# Binder residues and their partners on a DUF3284 domain-containing protein

The target is a DUF3284 domain-containing protein from Vagococcus, possibly one domain of a longer chain.

Target sequence: MKISKELNIPATYFYNKLVESVLYDVRKNTGEGINETDLEGVEYVKQFGSKDFARVTIEKLVPNTAYAYSTSTNRNNFNASYEIKQTGEQSCLVEYEEKMISHGTLQKFNDSLFQFVLGKIKKKRFIKMLEQMEESY

Starting binder sequence: MKKLTDEEIDKLYEEYLKKEIDEVKKILSFLFSIIGIDDEDVQDEVYYDVEYEIYQQYQHAYFFFLPKN

No laboratory measurement stands behind what follows: the structures and the effects on binding are all computed predictions.

## 1. V50->A, Y52->R, E53->Q and F64->V

The first trial combined three helix 2 mutations, V50->A, Y52->R and E53->Q, with F64->V in the C-terminal loop. Together they were predicted to leave binding about the same, so the parent sequence stayed as it was. V50 had rested on target L106, and A50 lost that contact. Y52 had lain across target F48, D52, T73 and R75; R52 instead formed a salt bridge with D52 and hydrogen bonds to T73 and N74, though its positive charge sat near that of R75. E53 had a salt bridge with target K122, which Q53 reduced to a hydrogen bond. F64 had filled a pocket of F14, K17, L18, M129 and M133, of which V64 kept only a marginal contact with M129. The new polar contacts of R52 may have offset the losses elsewhere.

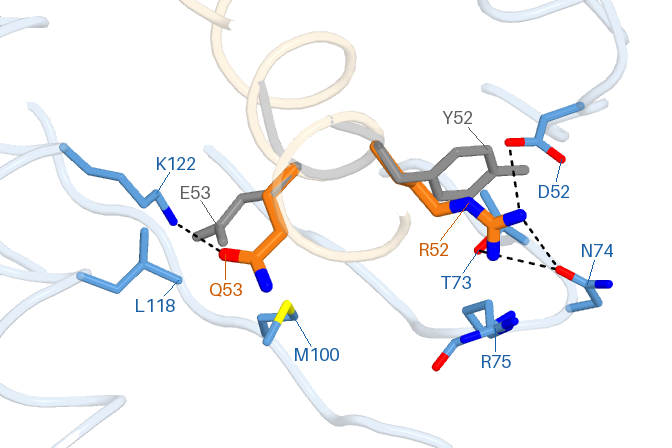
Close-up of Y52->R and E53->Q near target D52, R75 and K122, with old side chains in gray, new ones in orange and target residues in blue. Dashes in these pictures mark polar contacts in a single prediction; the text counts only contacts that most of the models share.

## 2. E45->D and Q57->R

Both mutations lay in helix 2. The pair was predicted to boost binding, a plain gain, and E45->D and Q57->R were carried into the parent sequence. E45 already had a salt bridge with target R75 and a contact with T105; D45 kept both and added hydrogen bonds to T105. Q57 had a hydrogen bond to target E98. R57 replaced it with a salt bridge and also reached M1, K122 and F126, despite the like charge of K122. Arginine's positive charge probably suits E98 better than neutral glutamine does, but the trial does not separate the two mutations.

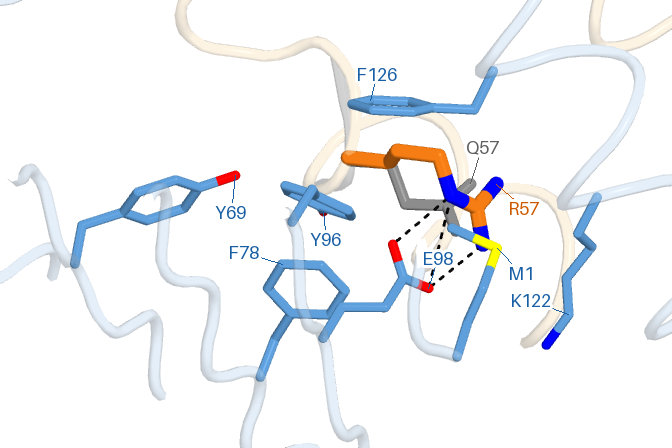
Close-up of Q57->R beside target M1, E98, K122 and F126.

## 3. D45->E, E53->A, R57->K and F64->I

Three of these mutations were in helix 2 and the fourth, F64->I, in the C-terminal loop. The set was predicted to destabilize the complex, and the parent sequence was kept. E45 held its salt bridge with target R75 but lost the hydrogen bonds to T105. A53 gave up the salt bridge with K122 and the contact with M100. K57 kept its salt bridge with E98 and its contact with F126, but no longer touched M1 or K122. I64 touched only M133 of the five residues F64 had covered. Alanine and isoleucine are smaller than the residues they replaced, which probably left target surface uncovered.

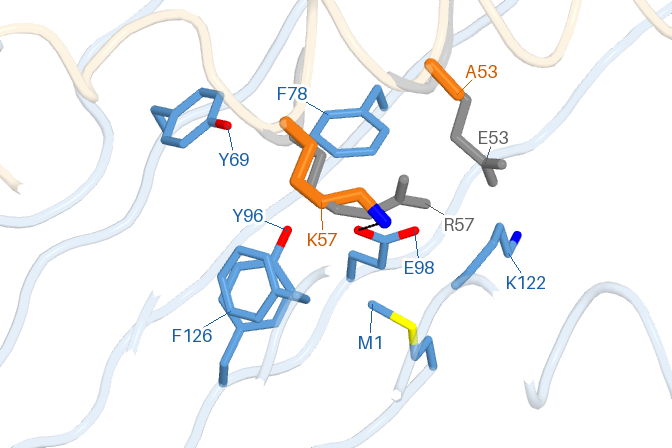
Close-up of R57->K and E53->A beside target M1, E98, K122 and F126.

## 4. D49->E and K68->L

D49->E was in helix 2 and K68->L near the C-terminus. Binding was predicted to be essentially unchanged, and neither mutation was adopted. D49 had a salt bridge with target R75 and hydrogen bonds to S102 and the backbone of L106; E49 kept only its contact with L106. K68 had rested on target S136, and L68 met it only marginally. Elsewhere, the binder's E51 gained a salt bridge with target K51. That may have compensated, although the contacts alone do not settle why so many losses cost so little.

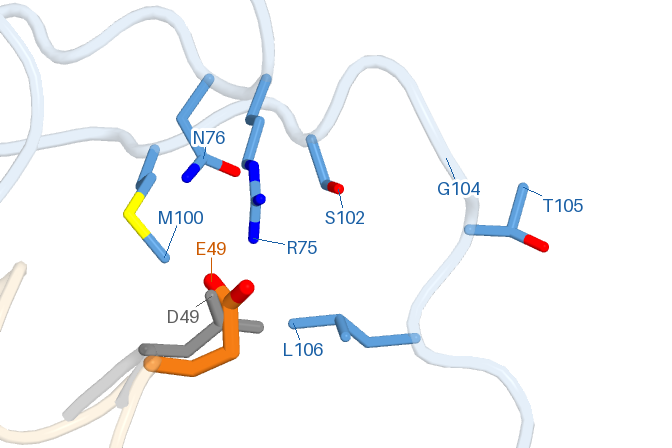
Close-up of D49->E near target R75, S102, T105 and L106.

## 5. Y16->F and K19->R

Both mutations were in helix 1. They were predicted to make no real difference, and the parent sequence was retained. Y16 lay against target M129, and F16 did the same without the hydroxyl group. K19 sat at the edge of the interface near target R125, as did R19. Lysine and arginine are both positive, so neither could be expected to pair with R125.

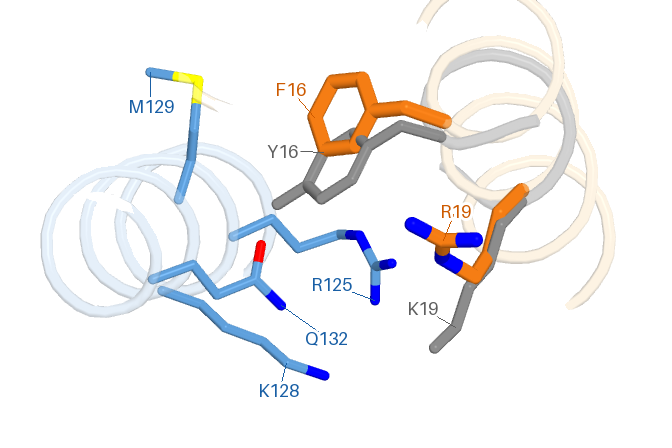
Close-up of Y16->F and K19->R near target R125, K128, M129 and Q132.

## 6. E20->W, I27->Y, Y52->T and F64->W

This trial changed helix 1 at E20->W and I27->Y, helix 2 at Y52->T, and the C-terminal loop at F64->W. The combination was predicted to diminish binding, and the parent sequence stood. W20 still touched target R125 but lost the salt bridge E20 had made with it. Y27 kept the contact with I121. T52 gave up nearly all of Y52's contacts with F48, T73, N76 and M100. W64 stayed in the pocket, losing K17 while reaching Y82 and L130. One likely cost is at position 20, where tryptophan has no negative charge to offer R125.

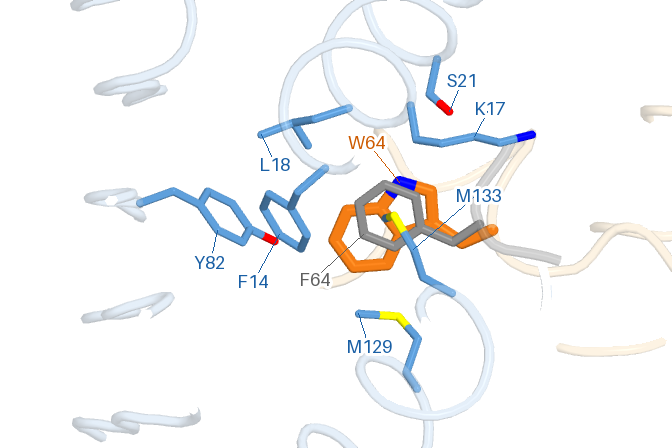
Close-up of F64->W among target F14, L18, Y82, M129 and M133.

## 7. I37->W, Q56->Y, Q59->K and F63->T

I37->W lay in the loop between the helices, Q56->Y in helix 2, and Q59->K and F63->T in the C-terminal loop. As a group they were predicted to destabilize the complex, and none was kept. W37 held the same contact with target F109 as I37. Y56 kept its backbone hydrogen bond to Y69 and touched more of the surface, including F48 and M100. K59 lost the hydrogen bonds Q59 had made to K46 and T71, while T63 lost contact with Y24 and shifted its hydrogen bonding from S21 to K17. Lysine at 59 probably suits this spot poorly, because target K46 is also positive.

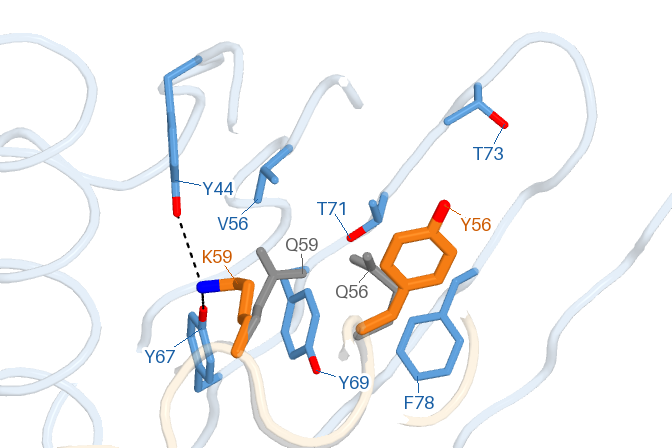
Close-up of Q56->Y and Q59->K near target V56, Y69, T71 and F78.

## 8. R57->L, Y58->L, A61->V and F63->L

Two helix 2 mutations, R57->L and Y58->L, were joined by A61->V and F63->L in the C-terminal loop. The complex was predicted to be less stable, and the parent sequence remained. L57 still touched target K122 and F126 but lost the salt bridge with E98. L58 kept M129 and lost F126. V61 made a firmer contact with M129, while L63 kept its backbone hydrogen bond to S21 and lost contact with Y24. Uncharged leucine cannot pair with E98, a probable part of the cost.

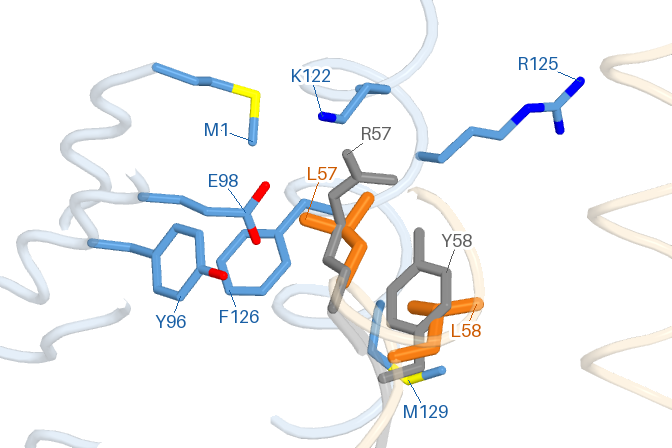
Close-up of R57->L and Y58->L near target E98, K122, F126 and M129.

## 9. Y16->F, E20->D, I37->V and Y48->E

Y16->F and E20->D were in helix 1, I37->V in the loop between the helices, and Y48->E in helix 2. The set was predicted to stabilize the complex, a plain improvement, and all four mutations joined the parent sequence. F16 still lay on target M129, D20 kept the salt bridge with R125, and V37 kept its contact with F109. The clearest change was at position 48: Y48 had a hydrogen bond to D52, whereas E48 formed a salt bridge with K51 and still touched R75. A negative side chain probably fits between these two positive residues, though its share of the gain was not isolated.

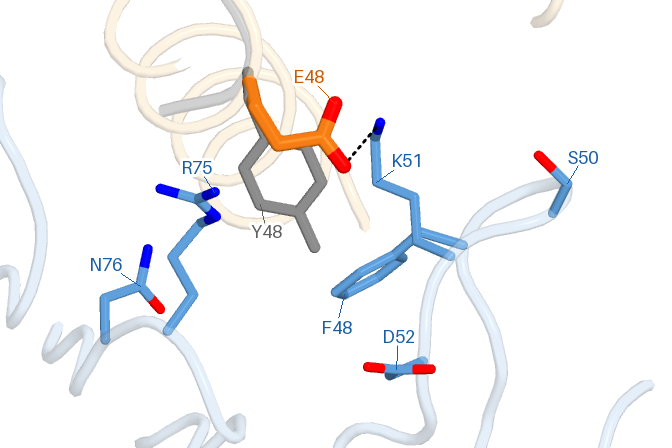
Close-up of Y48->E near target K51, D52 and R75.

## 10. D45->E, E53->V, R57->V and N69->D

Three helix 2 mutations accompanied N69->D at the C-terminus. Together they were predicted to diminish binding greatly, and the parent sequence was unchanged. E45 lost the salt bridge with target R75, V53 the one with K122, and V57 the one with E98. V57 did keep its backbone hydrogen bond to Y69. D69 lost N69's hydrogen bond to the backbone of S136. Valine carries no charge, so the loss of two charge pairs at 53 and 57 is a plausible contributor.

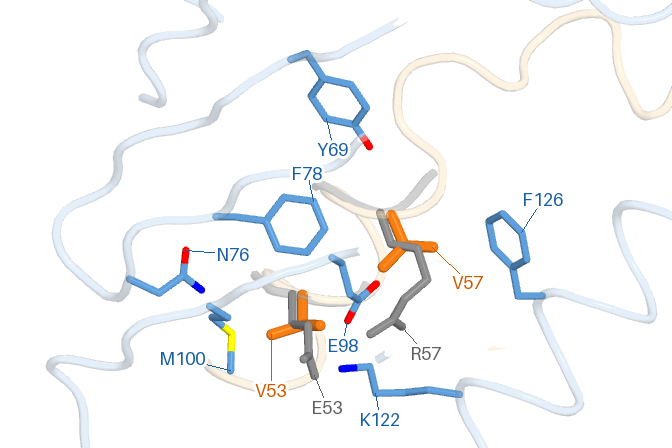
Close-up of R57->V and E53->V near target E98, M100, K122 and F126.

## 11. Y52->I and F64->L

One mutation was in helix 2 and the other in the C-terminal loop. The pair was predicted to destabilize the complex, and both positions reverted to the parent residues. Y52 had touched target K51, T73 and R75 and made a hydrogen bond to the backbone of D52; I52 kept only R75. L64 touched M129 and Q132 but lost F14, K17, L18 and M133. Leucine is smaller than phenylalanine and not aromatic, so it probably filled the pocket less well, but the trial cannot divide the loss between the two positions.

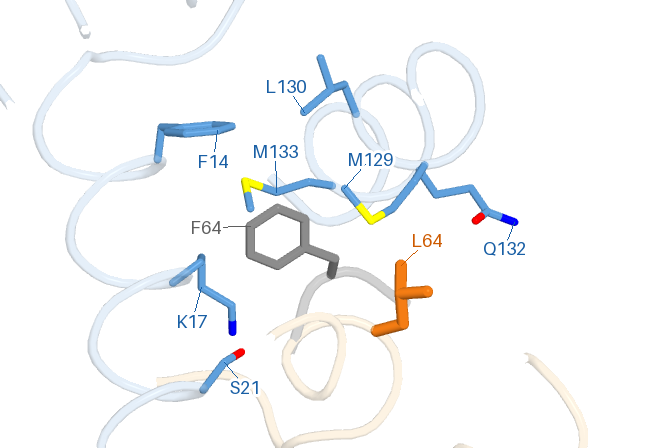
Close-up of F64->L near target F14, K17, M129, Q132 and M133.

## 12. I27->Q, E48->K, R57->Y and F63->L

I27->Q was in helix 1, E48->K and R57->Y in helix 2, and F63->L in the C-terminal loop. Binding was predicted to weaken, and the parent sequence stayed in place. Q27 kept its contact with target I121 and added a hydrogen bond to R125. K48 lost the salt bridge with K51. Y57 lost the one with E98, though it touched M1, F126 and M129. L63 kept only E20 and the backbone hydrogen bond to S21. K48 placed a positive charge near K51 and R75, which was probably unfavorable.

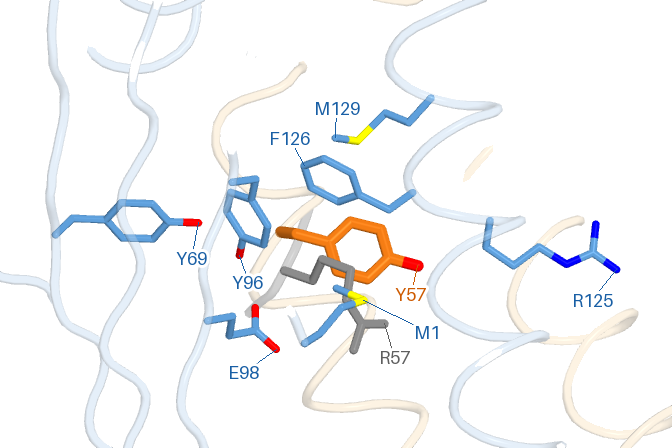
Close-up of R57->Y near target M1, E98, F126 and M129.

## 13. L31->F, R57->Y, Y58->A and K68->L

L31->F was in helix 1, R57->Y and Y58->A in helix 2, and K68->L near the C-terminus. This combination was predicted to destabilize the complex severely, and the parent sequence was kept. Before the change, L31 sat against target L113, F114 and V117, R57 paired with E98, Y58 lay on F126 and M129, and K68 was marginal near E135 and S136. The mutated complex could not be modelled with confidence, so its new contacts cannot be read and the cause remains open.

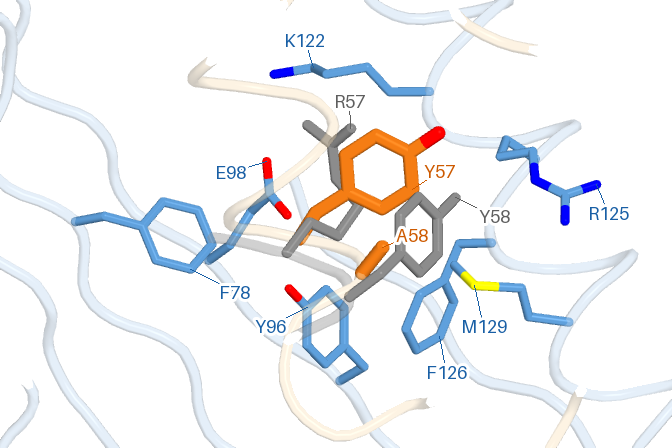
Close-up of R57->Y and Y58->A near target E98, K122, F126 and M129.

## 14. E53->R and K68->D

This trial paired E53->R in helix 2 with K68->D near the C-terminus. It was predicted to diminish binding, and the parent sequence was not altered. E53 had a salt bridge with target K122 and a contact with M100, alongside the like charge of E98. R53 kept M100 and gained L106 but lost the salt bridge. D68 moved to touch target Y13. Arginine shares K122's positive charge, a likely reason for some of the loss.

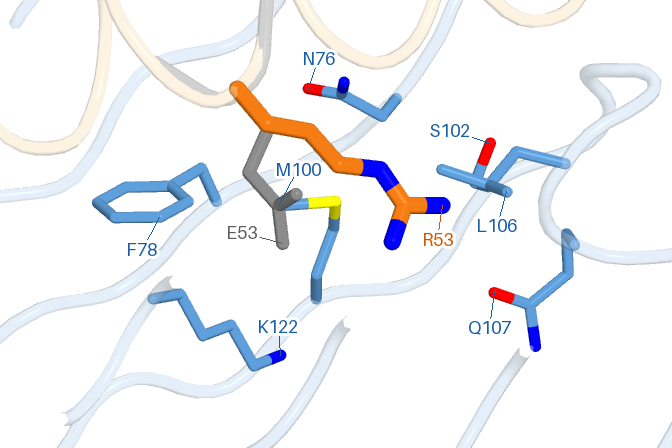
Close-up of E53->R near target M100, L106 and K122.

## 15. K19->E, I35->K, Y52->I and F63->Y

K19->E and I35->K were in helix 1, Y52->I in helix 2 and F63->Y in the C-terminal loop. The four were predicted to boost binding, a plain gain, and all entered the parent sequence. E19 formed salt bridges with target R125 and K128, where K19 had made little contact. K35 formed a salt bridge with D111 and touched L113 and F114, giving up F109. I52 lost T73 and the hydrogen bond to the backbone of D52, but touched F48, K51 and R75. Y63 kept every contact of F63. The new pairs of opposite charge at 19 and 35 are the likeliest source of the gain, though the trial isolates neither.

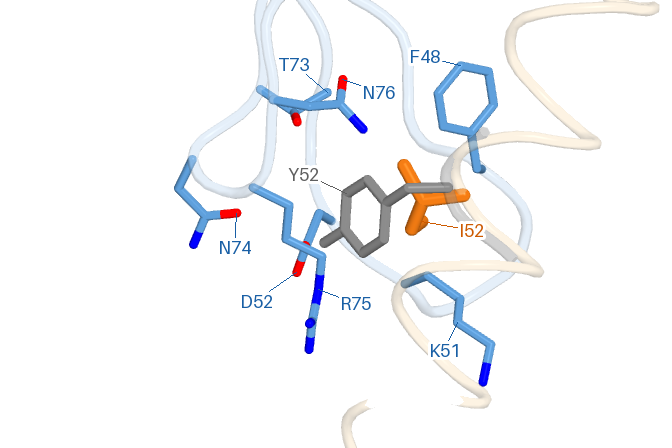
Close-up of Y52->I near target F48, K51, D52, T73 and R75.

## 16. F16->L, E23->N, K35->N and D49->H

Three helix 1 mutations were combined with D49->H in helix 2. They were predicted to diminish binding by a large margin, and none was adopted. F16 had touched target R125, K128 and M129; L16 held no lasting contact. N23 lost salt bridges with K124 and R125, and N35 lost the one with D111. H49 lost the salt bridge with R75 and the hydrogen bonds to the backbone of T105 and L106, gaining a hydrogen bond to S102. Neutral asparagine cannot replace the charge pairs at 23 and 35, which probably accounts for part of the drop.

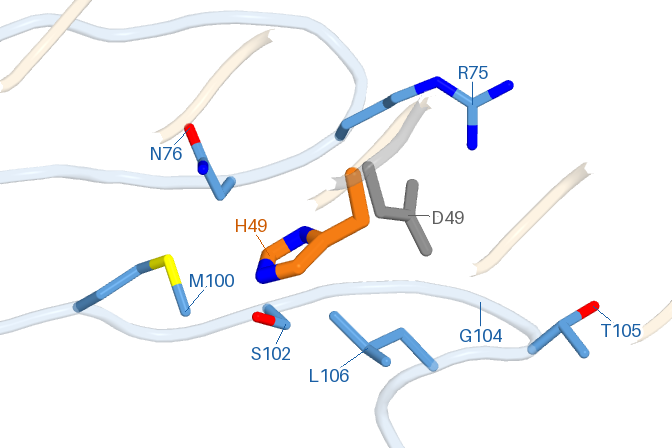
Close-up of D49->H near target R75, S102, T105 and L106.

## 17. E19->D, E51->R, Y58->W and Q59->W

E19->D was in helix 1, E51->R and Y58->W in helix 2, and Q59->W in the C-terminal loop. The set was predicted to destabilize the complex severely, and the parent sequence stood. D19 lost both salt bridges, with target R125 and K128. R51 exchanged a salt bridge with K51 for one with D52. W58 kept F126 and M129 but lost the hydrogen bond to the backbone of F126. W59 spread over more residues, including A54 and V56, yet lost the side-chain hydrogen bonds to K46 and T71. Aspartate is shorter than glutamate, which may explain why D19 no longer reached its partners.

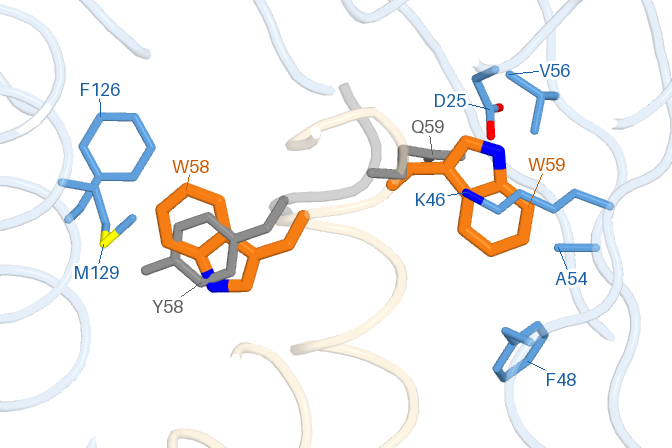
Close-up of Q59->W and Y58->W near target K46, V56, F126 and M129.

## The best design overall

The best design was the parent sequence established in Trial 15. It differs from the starting design by Y16->F, K19->E, E20->D, I35->K, I37->V, D45 in place of E45, Y48->E, Y52->I, R57 in place of Q57, and F63->Y, and was predicted to bind far better.

Best binder sequence: MKKLTDEEIDKLYEEFLKEDIDEVKKILSFLFSIKGVDDEDVQDDVYEDVEIEIYQRYQHAYYFFLPKN

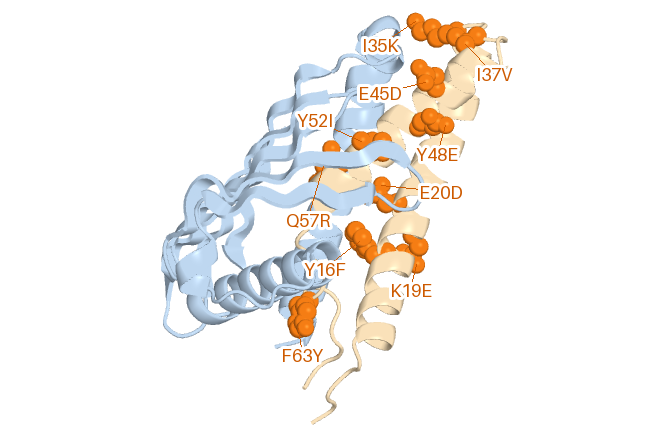
The whole complex, with the target in pale blue, the binder in pale orange and the side chains that differ from the starting design as orange spheres.

## What this target wants from a binder

The predictions favor matching charge along both helices. On helix 1, acids at 19, 20 and 23 face target R125, K128 and K124, and a lysine at 35 meets D111. On helix 2, acids at 45, 48 and 53 face R75, K51 and K122, while R57 pairs with E98. Every replacement of R57 came in a set that lost ground, including lysine, which kept the salt bridge. Position 53 tolerated glutamine within a neutral set, but alanine, valine and arginine all appeared in losing ones. D49 also faces R75, yet its change to glutamate was part of a neutral pair, so that salt bridge may not be essential.

Between the charges, the predictions favor greasy and aromatic contacts. I27, L28, L31 and F32 cover target I121, F114 and V117, and F16 and Y58 lie near M129. In the C-terminal loop, F64 fills the pocket of F14, L18, M129 and M133. Isoleucine, leucine and tryptophan there came only in losing sets, while valine came in a neutral one. An aromatic residue at 63 looks preferable to threonine or leucine, and Q59 to lysine or tryptophan.

What to avoid, on this evidence, is a positive side chain facing K51, R75 or K122, or a neutral one where a charge pair already exists. Most mutations were tested in groups, so these preferences are provisional. Position 52 shows why: isoleucine appeared in both a losing set and a winning one. Contacts of D6, D10, H60 and Y62 look extensive in the model, but no mutation tested them.